The target was a STAS/SEC14 domain-containing protein from Pseudodesulfovibrio.

Target sequence, possibly a single domain of the protein: MPYTYEVQKTDGYIFLTSSGEIRSEEDLVSLGRSMKDLAARLDCRRFLIDERSVDMKIDPLTLTEFAEGRIDEPRSNMRVAVIYTPENLSRLHWIETFLQNRCIPYRQFSSFEQATQWLMS

Starting binder, a nanobody numbered sequentially rather than by an antibody scheme: EVQLVESGGGLVQAGGSLRLSCAASGSDFRTFQQRWYRQAPGKQRELVASIDINGITYYVDSVKGRFTISRDNAENTLYLQMNSLKPEDTAVYYCWDLRIDKDVTSYWGQGTQVTVSS

This is the structural model for those sequences.
Amino acid sequence: MPYTYEVQKTDGYIFLTSSGEIRSEEDLVSLGRSMKDLAARLDCRRFLIDERSVDMKIDPLTLTEFAEGRIDEPRSNMRVAVIYTPENLSRLHWIETFLQNRCIPYRQFSSFEQATQWLMS
Amino acid sequence: EVQLVESGGGLVQAGGSLRLSCAASGSDFRTFQQRWYRQAPGKQRELVASIDINGITYYVDSVKGRFTISRDNAENTLYLQMNSLKPEDTAVYYCWDLRIDKDVTSYWGQGTQVTVSS
């Protein structure tokens, strides 16, 4: 099943509910471009992304290269909270540390409440 | 108000081809993403293909390599080229258009029937 998402605008943030599979860097790049466009159209720079229904089929090397590319193109005006399953949160925590060390406002969570609390702080 | 009108459905023998069209009223400035869905009798509506404003496409595995989603911006029309059709492709096909201009609004067409005989 391809990666897809539904868009909702709430008071204060854009909510993406995602499903399907992330199979390549192209999927990640496409999502990033979509988020930039959504932020401009909706005049909102806070994103909540629920990825608990997403299967991460992308290999670790490709994911590392994508994360490094975000350093060279920082999104200083965007704040992103992602909700993962506990399993994916554990496996993907290194991405959060990597981005946090570069002052990118990105956090991962296992609950909606914790994610929204951080996103709106 | 955006109206979406699908056309191009019909009866075709297995292995044949059809091209579906979805004409949208109004300007496409606010279009963010467009999709084709289908619904077979007794089944839930399922995603078939999508295209975003950057031209990036996605396909469900069962149609990949056989179906092509495309868009003609001059005609404000979405297409689905369906090749190598199989009986399991028999369904009502719906176009869907997500418009974003300070608000998030989605629109559905009324559907067009595709029937693939064995």
């Amino acid at each position: 099943m391809p990666y897809t998402y539904e868009v909702q605008k709430t008071d204060g943030y854009i909510f993406l509910t995602s499903s399907g599979e992330i199979r390549s860097e192209e999927d990640l790049v496409s999502l990033g471009r979509s988020m930039k466009d959504l932020a401009a159209r909706l005049d909102c720079r806070r994103f909540l992304i629920d990825e608990r229904s997403v299967d991460m089929k992308i290999d670790p090397l490709t994911l590392t290269e994508f994360a490094e590319g975000r350093i060279d193109e920082p999104r200083s005006n965007m704040r992103v909270a992602v909700i993962y399953t506990p399993e994916n949160l554990s496996r993907l925590h290194w991405i959060e540390t990597f981005l946090q060390n570069r002052c990118i406002p990105y956090r991962q969570f296992s609950s909606f409440e914790q994610a929204t609390q951080w996103l709106m702080s | 108000e955006v109206q979406l009108v699908e056309s191009g459905g019909g009866l075709v023998q297995a292995g044949g081809s059809l091209r579906l069209s979805c004409a949208a009223s109004g300007s496409d400035f606010r279009t963010f993403q467009q999709r084709w869905y289908r619904q077979a009798p007794g089944k839930q509506r399922e995603l078939v293909a999508s295209i975003d404003i950057n031209g990036i496409t996605y396909y469900v595995d069962s149609v990949k390599g056989r179906f092509t989603i495309s868009r003609d911006n001059a005609e404000n029309t979405l297409y689905l080229q369906m090749n190598s059709l199989k009986p399991e492709d028999t369904a009502v096909y719906y176009c869907w258009d997500l418009r974003i201009d300070k608000d998030v609004t989605s629109y559905w067409g009324q559907g067009t029937q595709v029937t693939v005989s064995s």

All structures and binding outcomes here were computed predictions, and none was measured in an experiment.

Trial 1 changed the binder's Tyr58 to Phe in CDR2, where the tyrosine had only grazed the target's Pro2, Tyr3, Asp27 and Ser30. The substitution was predicted to be neutral and was not kept. Phe58 rested against target Pro2, and binder Leu98 gained a contact with target Val7. The hydroxyl apparently contributed little in this setting.

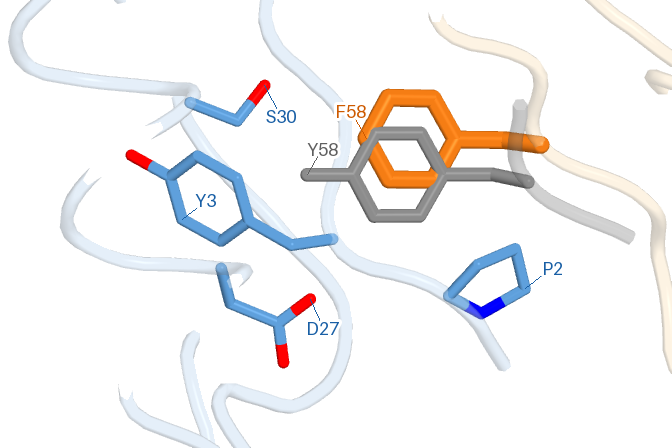
Binder Tyr58 to Phe, with the old side chain in gray, the new one in orange, and target Pro2, Tyr3, Asp27 and Ser30 in blue. In every panel, a dashed line is a polar contact in that particular model; a bond that most other predictions lack is treated as absent in the text.

Trial 2 changed Ile56 to Tyr, also in the binder's CDR2. The isoleucine had just reached target Ser30. This variant was predicted to bind better and became the best design so far. Tyr56 lay against Glu26 and Ser30 on a target helix and hydrogen bonded to Asp27 there, while binder Leu47 lost its contact with target Thr4. A longer side chain with a hydrogen bond donor plausibly suited this acidic patch, at least in this design.

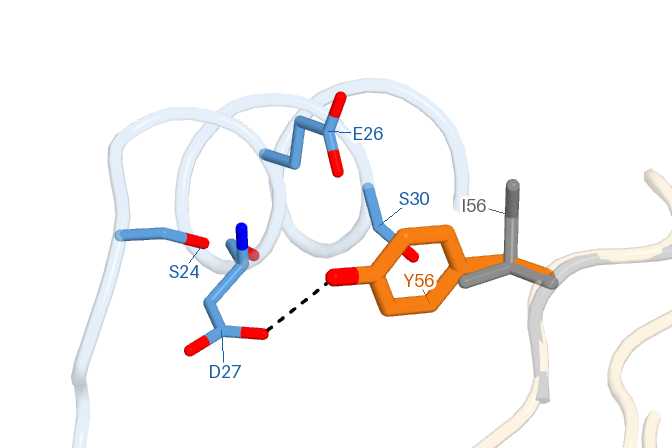
Binder Ile56 to Tyr, beside target Ser24, Glu26, Asp27 and Ser30.

Trial 3 combined binder Gln33 to Leu in CDR1, Tyr56 to Arg in CDR2 and Lys102 to Ile in CDR3. Tyr56 had engaged target Glu26, Asp27 and Ser30, whereas Gln33 had only brushed target Tyr5, and Lys102 target Arg41 and Leu42. Together they were predicted to weaken binding greatly and were discarded. The binder could not be placed reliably, so no contacts explained the loss or singled out a substitution.

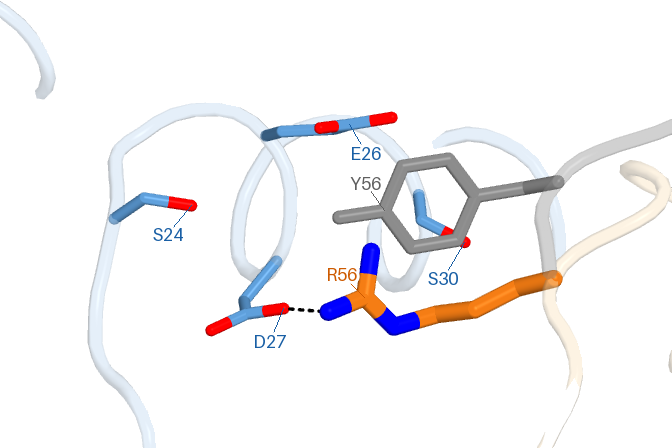
Binder Tyr56 to Arg, with target Ser24, Glu26, Asp27 and Ser30.

Trial 4 changed binder Asn54 to Asp in CDR2, where the amide had hydrogen bonded to target Asp37. The substitution was predicted to be deleterious, and Asn54 stayed. Asp54 formed a salt bridge with target Arg33 in place of that hydrogen bond. The new pairing may not have repaid the lost bond and the cost of a negative charge near Asp37.

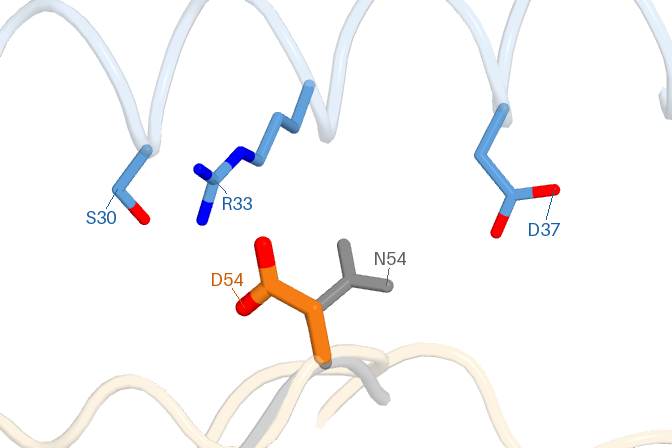
Binder Asn54 to Asp, near target Ser30, Arg33 and Asp37.

Trial 5 joined binder Asn54 to Ser with two CDR3 substitutions, Asp101 to Asn and Asp103 to Phe. Asn54 had bonded to target Asp37, Asp101 had no consistent partner, and Asp103 had skimmed target Leu42. The variant was predicted to bind far worse and was dropped. Its position on the target was uncertain, leaving the cause unresolved.

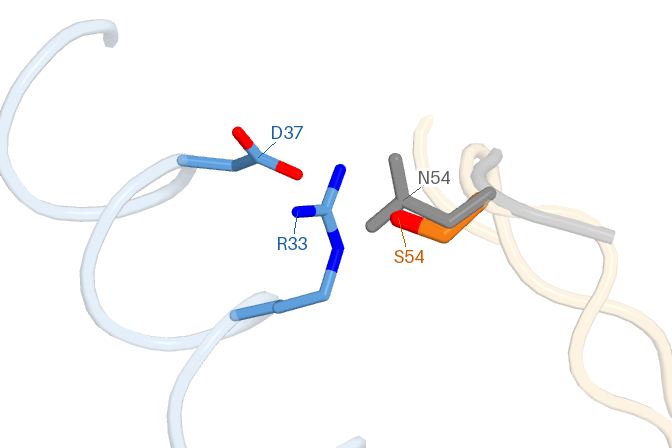
Binder Asn54 to Ser, overlaid on the earlier design's pose, with target Arg33 and Asp37.

Trial 6 changed binder Asp103 to Pro, at the CDR3 position that had lightly touched target Leu42. This was predicted to destabilize the complex severely and was not adopted. Pro103 made no lasting target contact, and binder Phe32 in CDR1 came away from target Tyr5 and Arg41. Proline restricts the backbone and lacks an amide hydrogen, so it may have reshaped CDR3 and disturbed the neighboring loop.

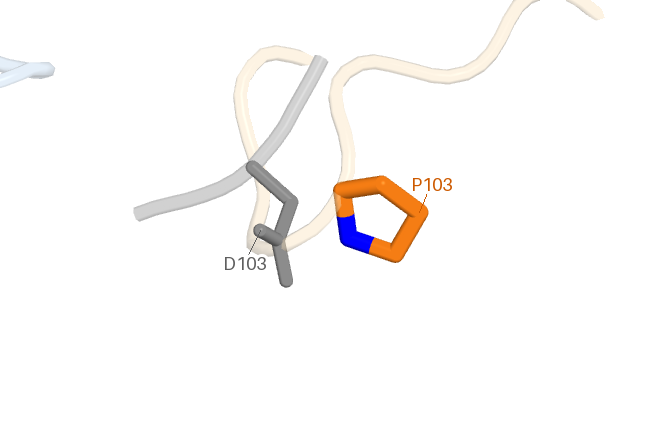
Binder Asp103 to Pro, with no target residue near enough to be drawn.

Trial 7 changed binder Tyr58 to Lys. In the best design so far, the ring lay against target Pro2 and Tyr3. The substitution was predicted to strengthen binding and was carried forward alongside Tyr56. Lys58 kept the Pro2 contact and hydrogen bonded to the backbone of Tyr3. Its flexible chain probably let it lie along the proline while presenting an amine to the target's N-terminal loop.

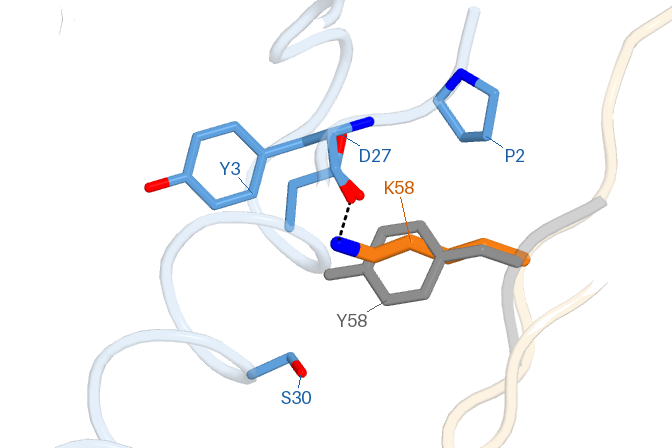
Binder Tyr58 to Lys, with target Pro2, Tyr3, Asp27 and Ser30.

Trial 8 changed binder Arg35 to Ala in CDR1. The arginine had held a target strand through a hydrogen bond to the Tyr5 backbone and a salt bridge with Glu6. Shortening it was predicted to be highly damaging, so Arg35 remained. Alanine had no stable contact, and binder Leu47, Asp52 and Leu98 lost their links to target Pro2, Ser30 and Val7, respectively. Such scattered losses suggested that Arg35 helped position the whole binder.

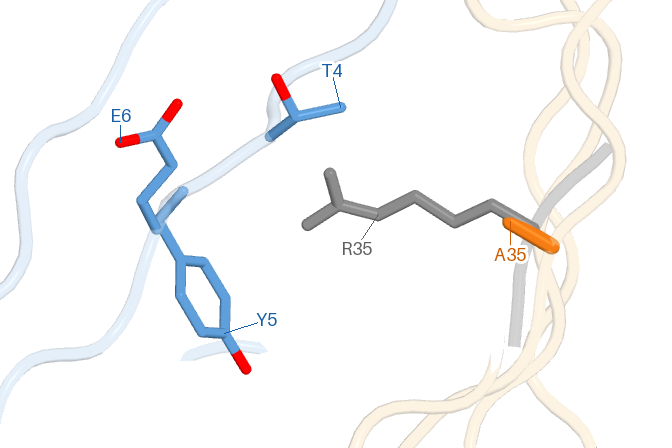
Binder Arg35 to Ala, opposite target Thr4, Tyr5 and Glu6.

Trial 9 reverted binder Tyr56 to Ile, removing a ring that had covered target Glu26, Asp27 and Ser30 and hydrogen bonded to Asp27. The reversal was predicted to be tolerated, with binding about unchanged, and Tyr56 was retained. Ile56 only grazed target Ser30 and Arg33, and binder Asp52 lost its hydrogen bond to Ser30. The contacts did not explain why this cost so little. Tyrosine's advantage may have shrunk once Lys58 was present.

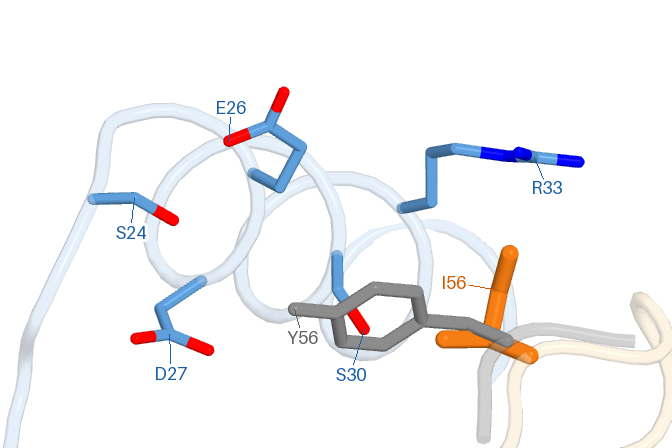
Binder Tyr56 to Ile, near target Glu26, Asp27, Ser30 and Arg33.

Trial 10 changed binder Phe32 to Met. The ring had nestled between the target's strand residue Tyr5 and its helical Ser34, Asp37, Leu38 and Arg41. The methionine variant was predicted to bind worse and was set aside. Met32 kept only Ser34, Asp37 and Leu38, while binder Ile100 gained target Leu38 and binder Leu98 lost target Val7. A slender, flexible chain probably filled this space less well than a broad ring.

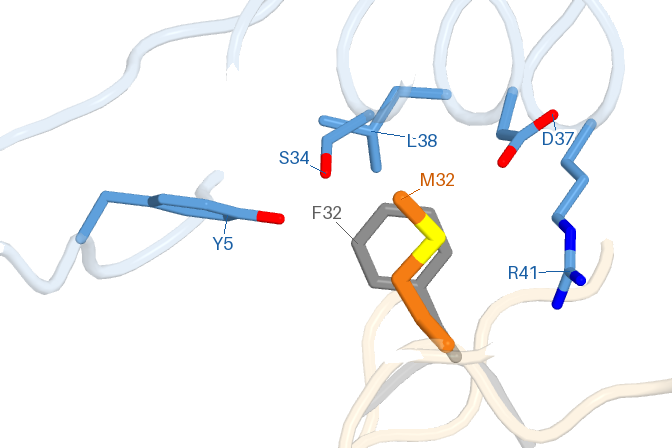
Binder Phe32 to Met, among target Tyr5, Ser34, Asp37, Leu38 and Arg41.

Trial 11 combined binder Ile53 to Phe and Asn54 to Asp in CDR2 with Ile100 to Val in CDR3. Ile53 had leaned on target Asp37, and Asn54 by then only brushed target Arg33 and Asp37. Ile100 had contacted target Arg41 and Leu42, with a backbone hydrogen bond to Arg41. The set was predicted to stabilize the complex, and all three entered the best design so far.

Phe53 spread across target Arg33, Ser34 and Asp37, Asp54 formed a salt bridge with Arg33, and Val100 added target Leu38 to the isoleucine's contacts. Broader coverage of this helical surface was a plausible reason, although no substitution could be credited individually. Since Asp54 alone had been predicted to weaken binding, it either benefited from its new surroundings or was outweighed by its companions.

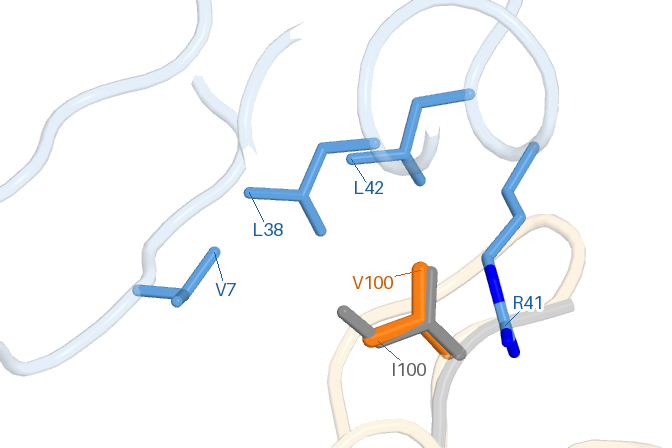
Binder Ile100 to Val, with target Val7, Leu38, Arg41 and Leu42.

Trial 12 changed binder Phe53 to Ile, Tyr56 to Val and Val100 to Ile. Phe53 had covered target Arg33, Ser34 and Asp37; Tyr56 target Glu26, Asp27 and Ser30; and Val100 target Leu38, Arg41 and Leu42. The combination was predicted to be deleterious and was rejected. Ile53 and Val56 made only glancing contacts, Ile100 lacked Leu38, and binder Asp52 lost its bond to Ser30. With Asp54 still present, this hinted that Phe53, Val100 or both mattered, though Val56 clouded the comparison.

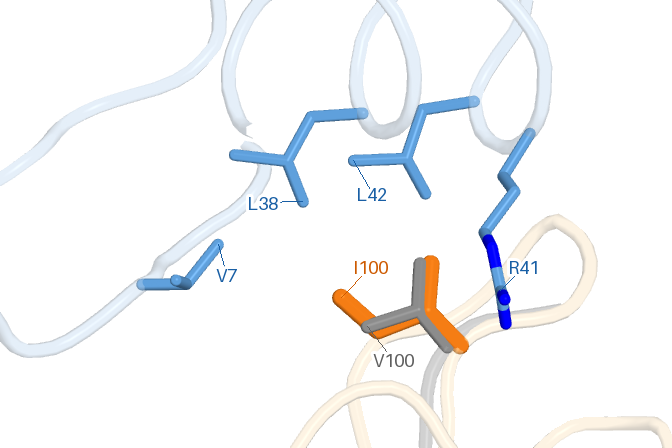
Binder Val100 to Ile, beside target Val7, Leu38, Arg41 and Leu42.

Trial 13 changed binder Val100 to Asp, where valine had sat against target Leu38, Arg41 and Leu42. The substitution was predicted to weaken binding, so Val100 stayed. Asp100 scarcely reached Arg41 and Leu42, lost the backbone hydrogen bond and formed no salt bridge. Binder Phe32 exchanged target Tyr5, Ser34 and Asp37 for Leu42, and binder Asp103 picked up target Lys9. Despite the nearby arginine, a carboxylate was probably ill suited to this leucine-lined surface.

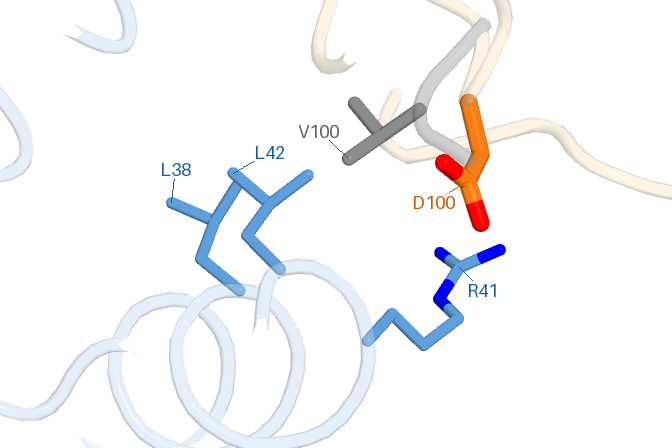
Binder Val100 to Asp, with target Leu38, Arg41 and Leu42.

Trial 14 changed binder Phe32 to Asn, Lys58 to Leu and, in CDR3, Leu98 to Phe. Phe32 had bridged target Tyr5 and the helix around Leu38, Lys58 had held target Pro2 and Tyr3, and Leu98 had met target Val7. The variant was predicted to bind much worse and was discarded. No dependable arrangement of the complex emerged. Losing the ring at 32, losing the amine at 58 or crowding at 98 could each have contributed.

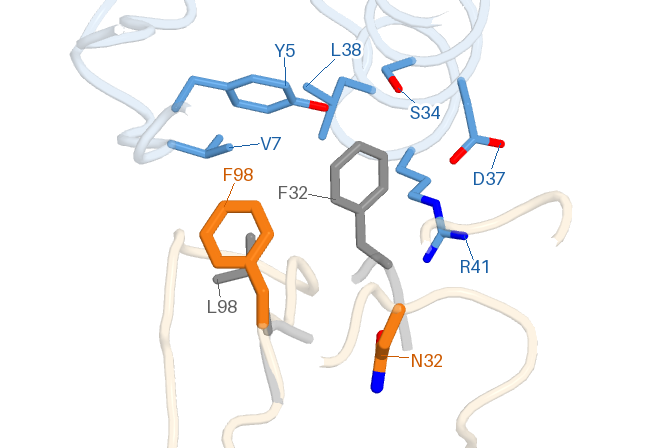
Binder Phe32 to Asn and Leu98 to Phe, overlaid on the earlier design's pose, with target Tyr5, Val7, Ser34, Asp37, Leu38 and Arg41.

Trial 15 changed binder Phe29 to Leu and Thr31 to Leu in CDR1, along with Asp103 to Arg. The Thr31 backbone had hydrogen bonded to target Arg41, which Phe29 only skimmed, and Asp103 had grazed target Leu42. The set was predicted to be neutral and was not carried forward. Leu31 preserved the bond, as a main-chain interaction would allow, Leu29 had no regular partner, and Arg103 remained peripheral. Binder Arg30 came against Arg41, perhaps offsetting added packing with charge repulsion.

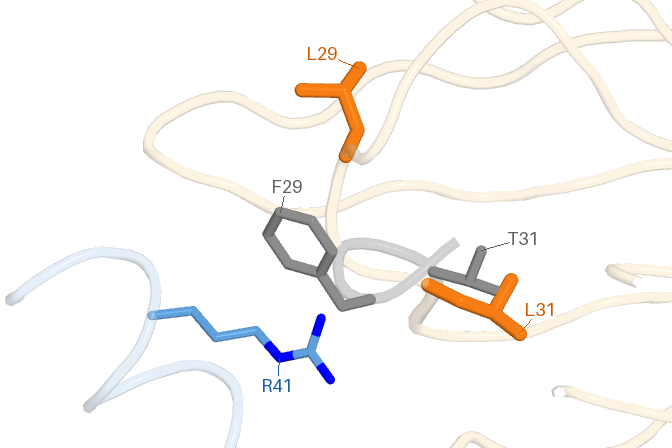
Binder Thr31 to Leu and Phe29 to Leu, near target Arg41.

Trial 16 combined binder Phe32 to His, Lys58 to Met and Val104 to Arg. Phe32 had lain between target Tyr5 and the helix, Lys58 had engaged target Pro2 and Tyr3, and Val104 in CDR3 had touched target Val7 and Leu42. These were predicted to be severely damaging, and none was kept. The binding mode could not be established. Polar groups at two hydrophobic positions were a possible cause, inseparable here from the loss of Lys58.

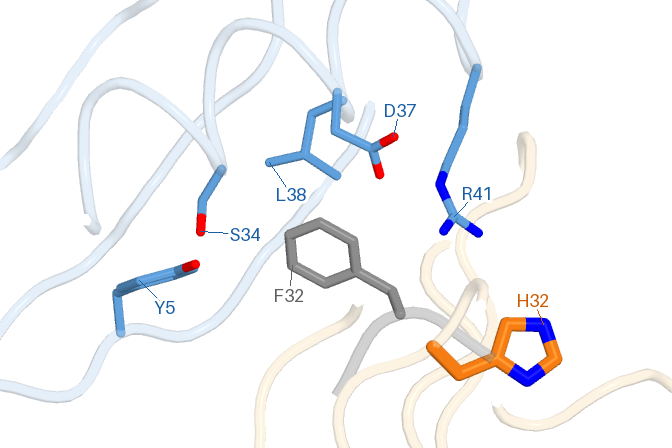
Binder Phe32 to His, among target Tyr5, Ser34, Asp37, Leu38 and Arg41.

Trial 17 changed Phe53 to Tyr, Asp54 to Gln and Tyr56 to Asn in the binder's CDR2. The old residues had lined the target's helical surface from Glu26 to Asp37, including the Arg33 salt bridge and Asp27 hydrogen bond. The trio was predicted to destabilize the complex and was dropped. Tyr53 kept only Asp37, Gln54 touched Arg33 without a charge pairing, and Asn56 had no persistent contact. Binder Asp52 also lost its bond to target Ser30. These losses apparently outweighed a new salt bridge from binder Lys58 to target Asp27 and a backbone hydrogen bond between binder Lys102 and target Arg41.

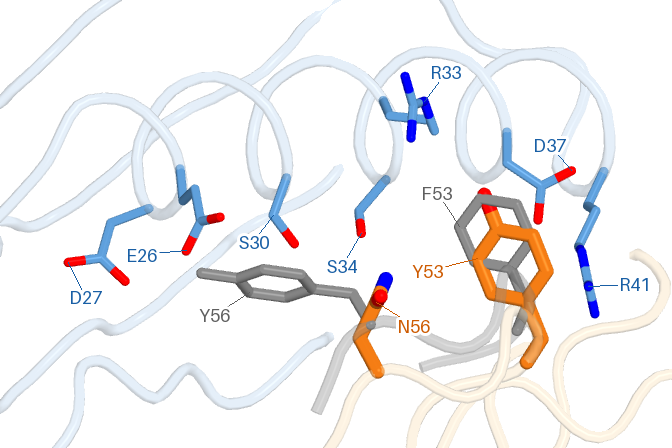
Binder Phe53 to Tyr and Tyr56 to Asn, with target Glu26, Asp27, Ser30, Arg33, Ser34, Asp37 and Arg41.

Trial 18 reverted binder Lys58 to Tyr, where lysine had rested on target Pro2 and bonded to the target's Tyr3 backbone. The variant was predicted to bind worse, and Lys58 remained. Tyr58 kept Pro2 but hydrogen bonded to target Ser30 instead, and binder Gln33 gained a hydrogen bond to target Tyr5. As in trial 7, lysine's link to the target backbone seemed more valuable than what the ring offered.

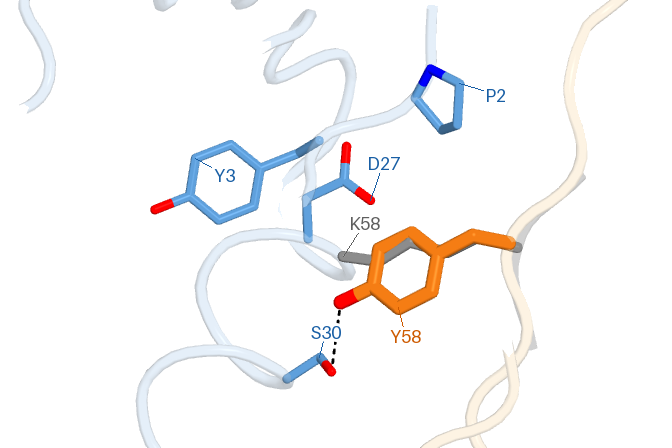
Binder Lys58 to Tyr, beside target Pro2, Tyr3, Asp27 and Ser30.

The best design overall came from trial 11 and carried Ile53 to Phe, Asn54 to Asp, Ile56 to Tyr, Tyr58 to Lys and Ile100 to Val. It was predicted to bind far better than the starting nanobody, with a confidently modelled interface.

Final sequence: EVQLVESGGGLVQAGGSLRLSCAASGSDFRTFQQRWYRQAPGKQRELVASIDFDGYTKYVDSVKGRFTISRDNAENTLYLQMNSLKPEDTAVYYCWDLRVDKDVTSYWGQGTQVTVSS

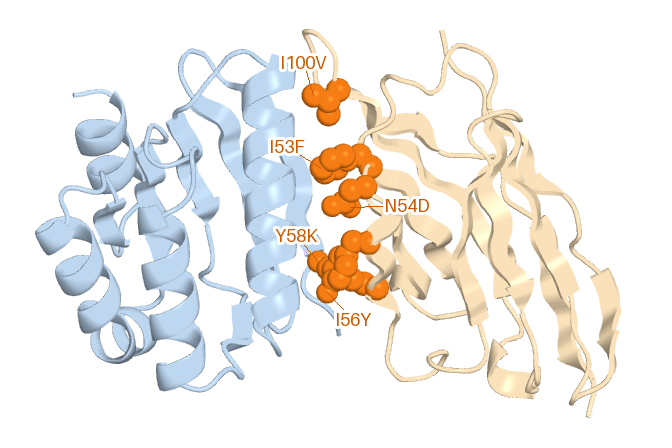
The whole final complex, with the target in pale blue, the binder in pale orange and the side chains that differ from the start as orange spheres.

The predictions favored a binder that held the target's N-terminal strand and helical surface together. In the binder, this meant Arg35 to engage target Glu6 and the Tyr5 backbone, a nonpolar aromatic ring at 32 between strand and helix, and an aliphatic residue at 100 against target Leu38, Arg41 and Leu42. Binder Leu98 and Val104 extended that hydrophobic contact to target Val7, although neither was varied alone. The binder's backbone at 30, 31 and 100 hydrogen bonded to target Arg41.

In the binder's CDR2, the predictions favored lysine at 58 to reach the target's Tyr3 backbone. Tyr56 suited the patch around target Asp27, but its predicted benefit depended on the surrounding sequence. Phe53 and Asp54 were favored only as a set with Val100. The changes to avoid, as modelled, were shortening Arg35, giving up the Phe32 ring, placing an acid at 100 and putting proline at 103, even though that position hardly touched the target.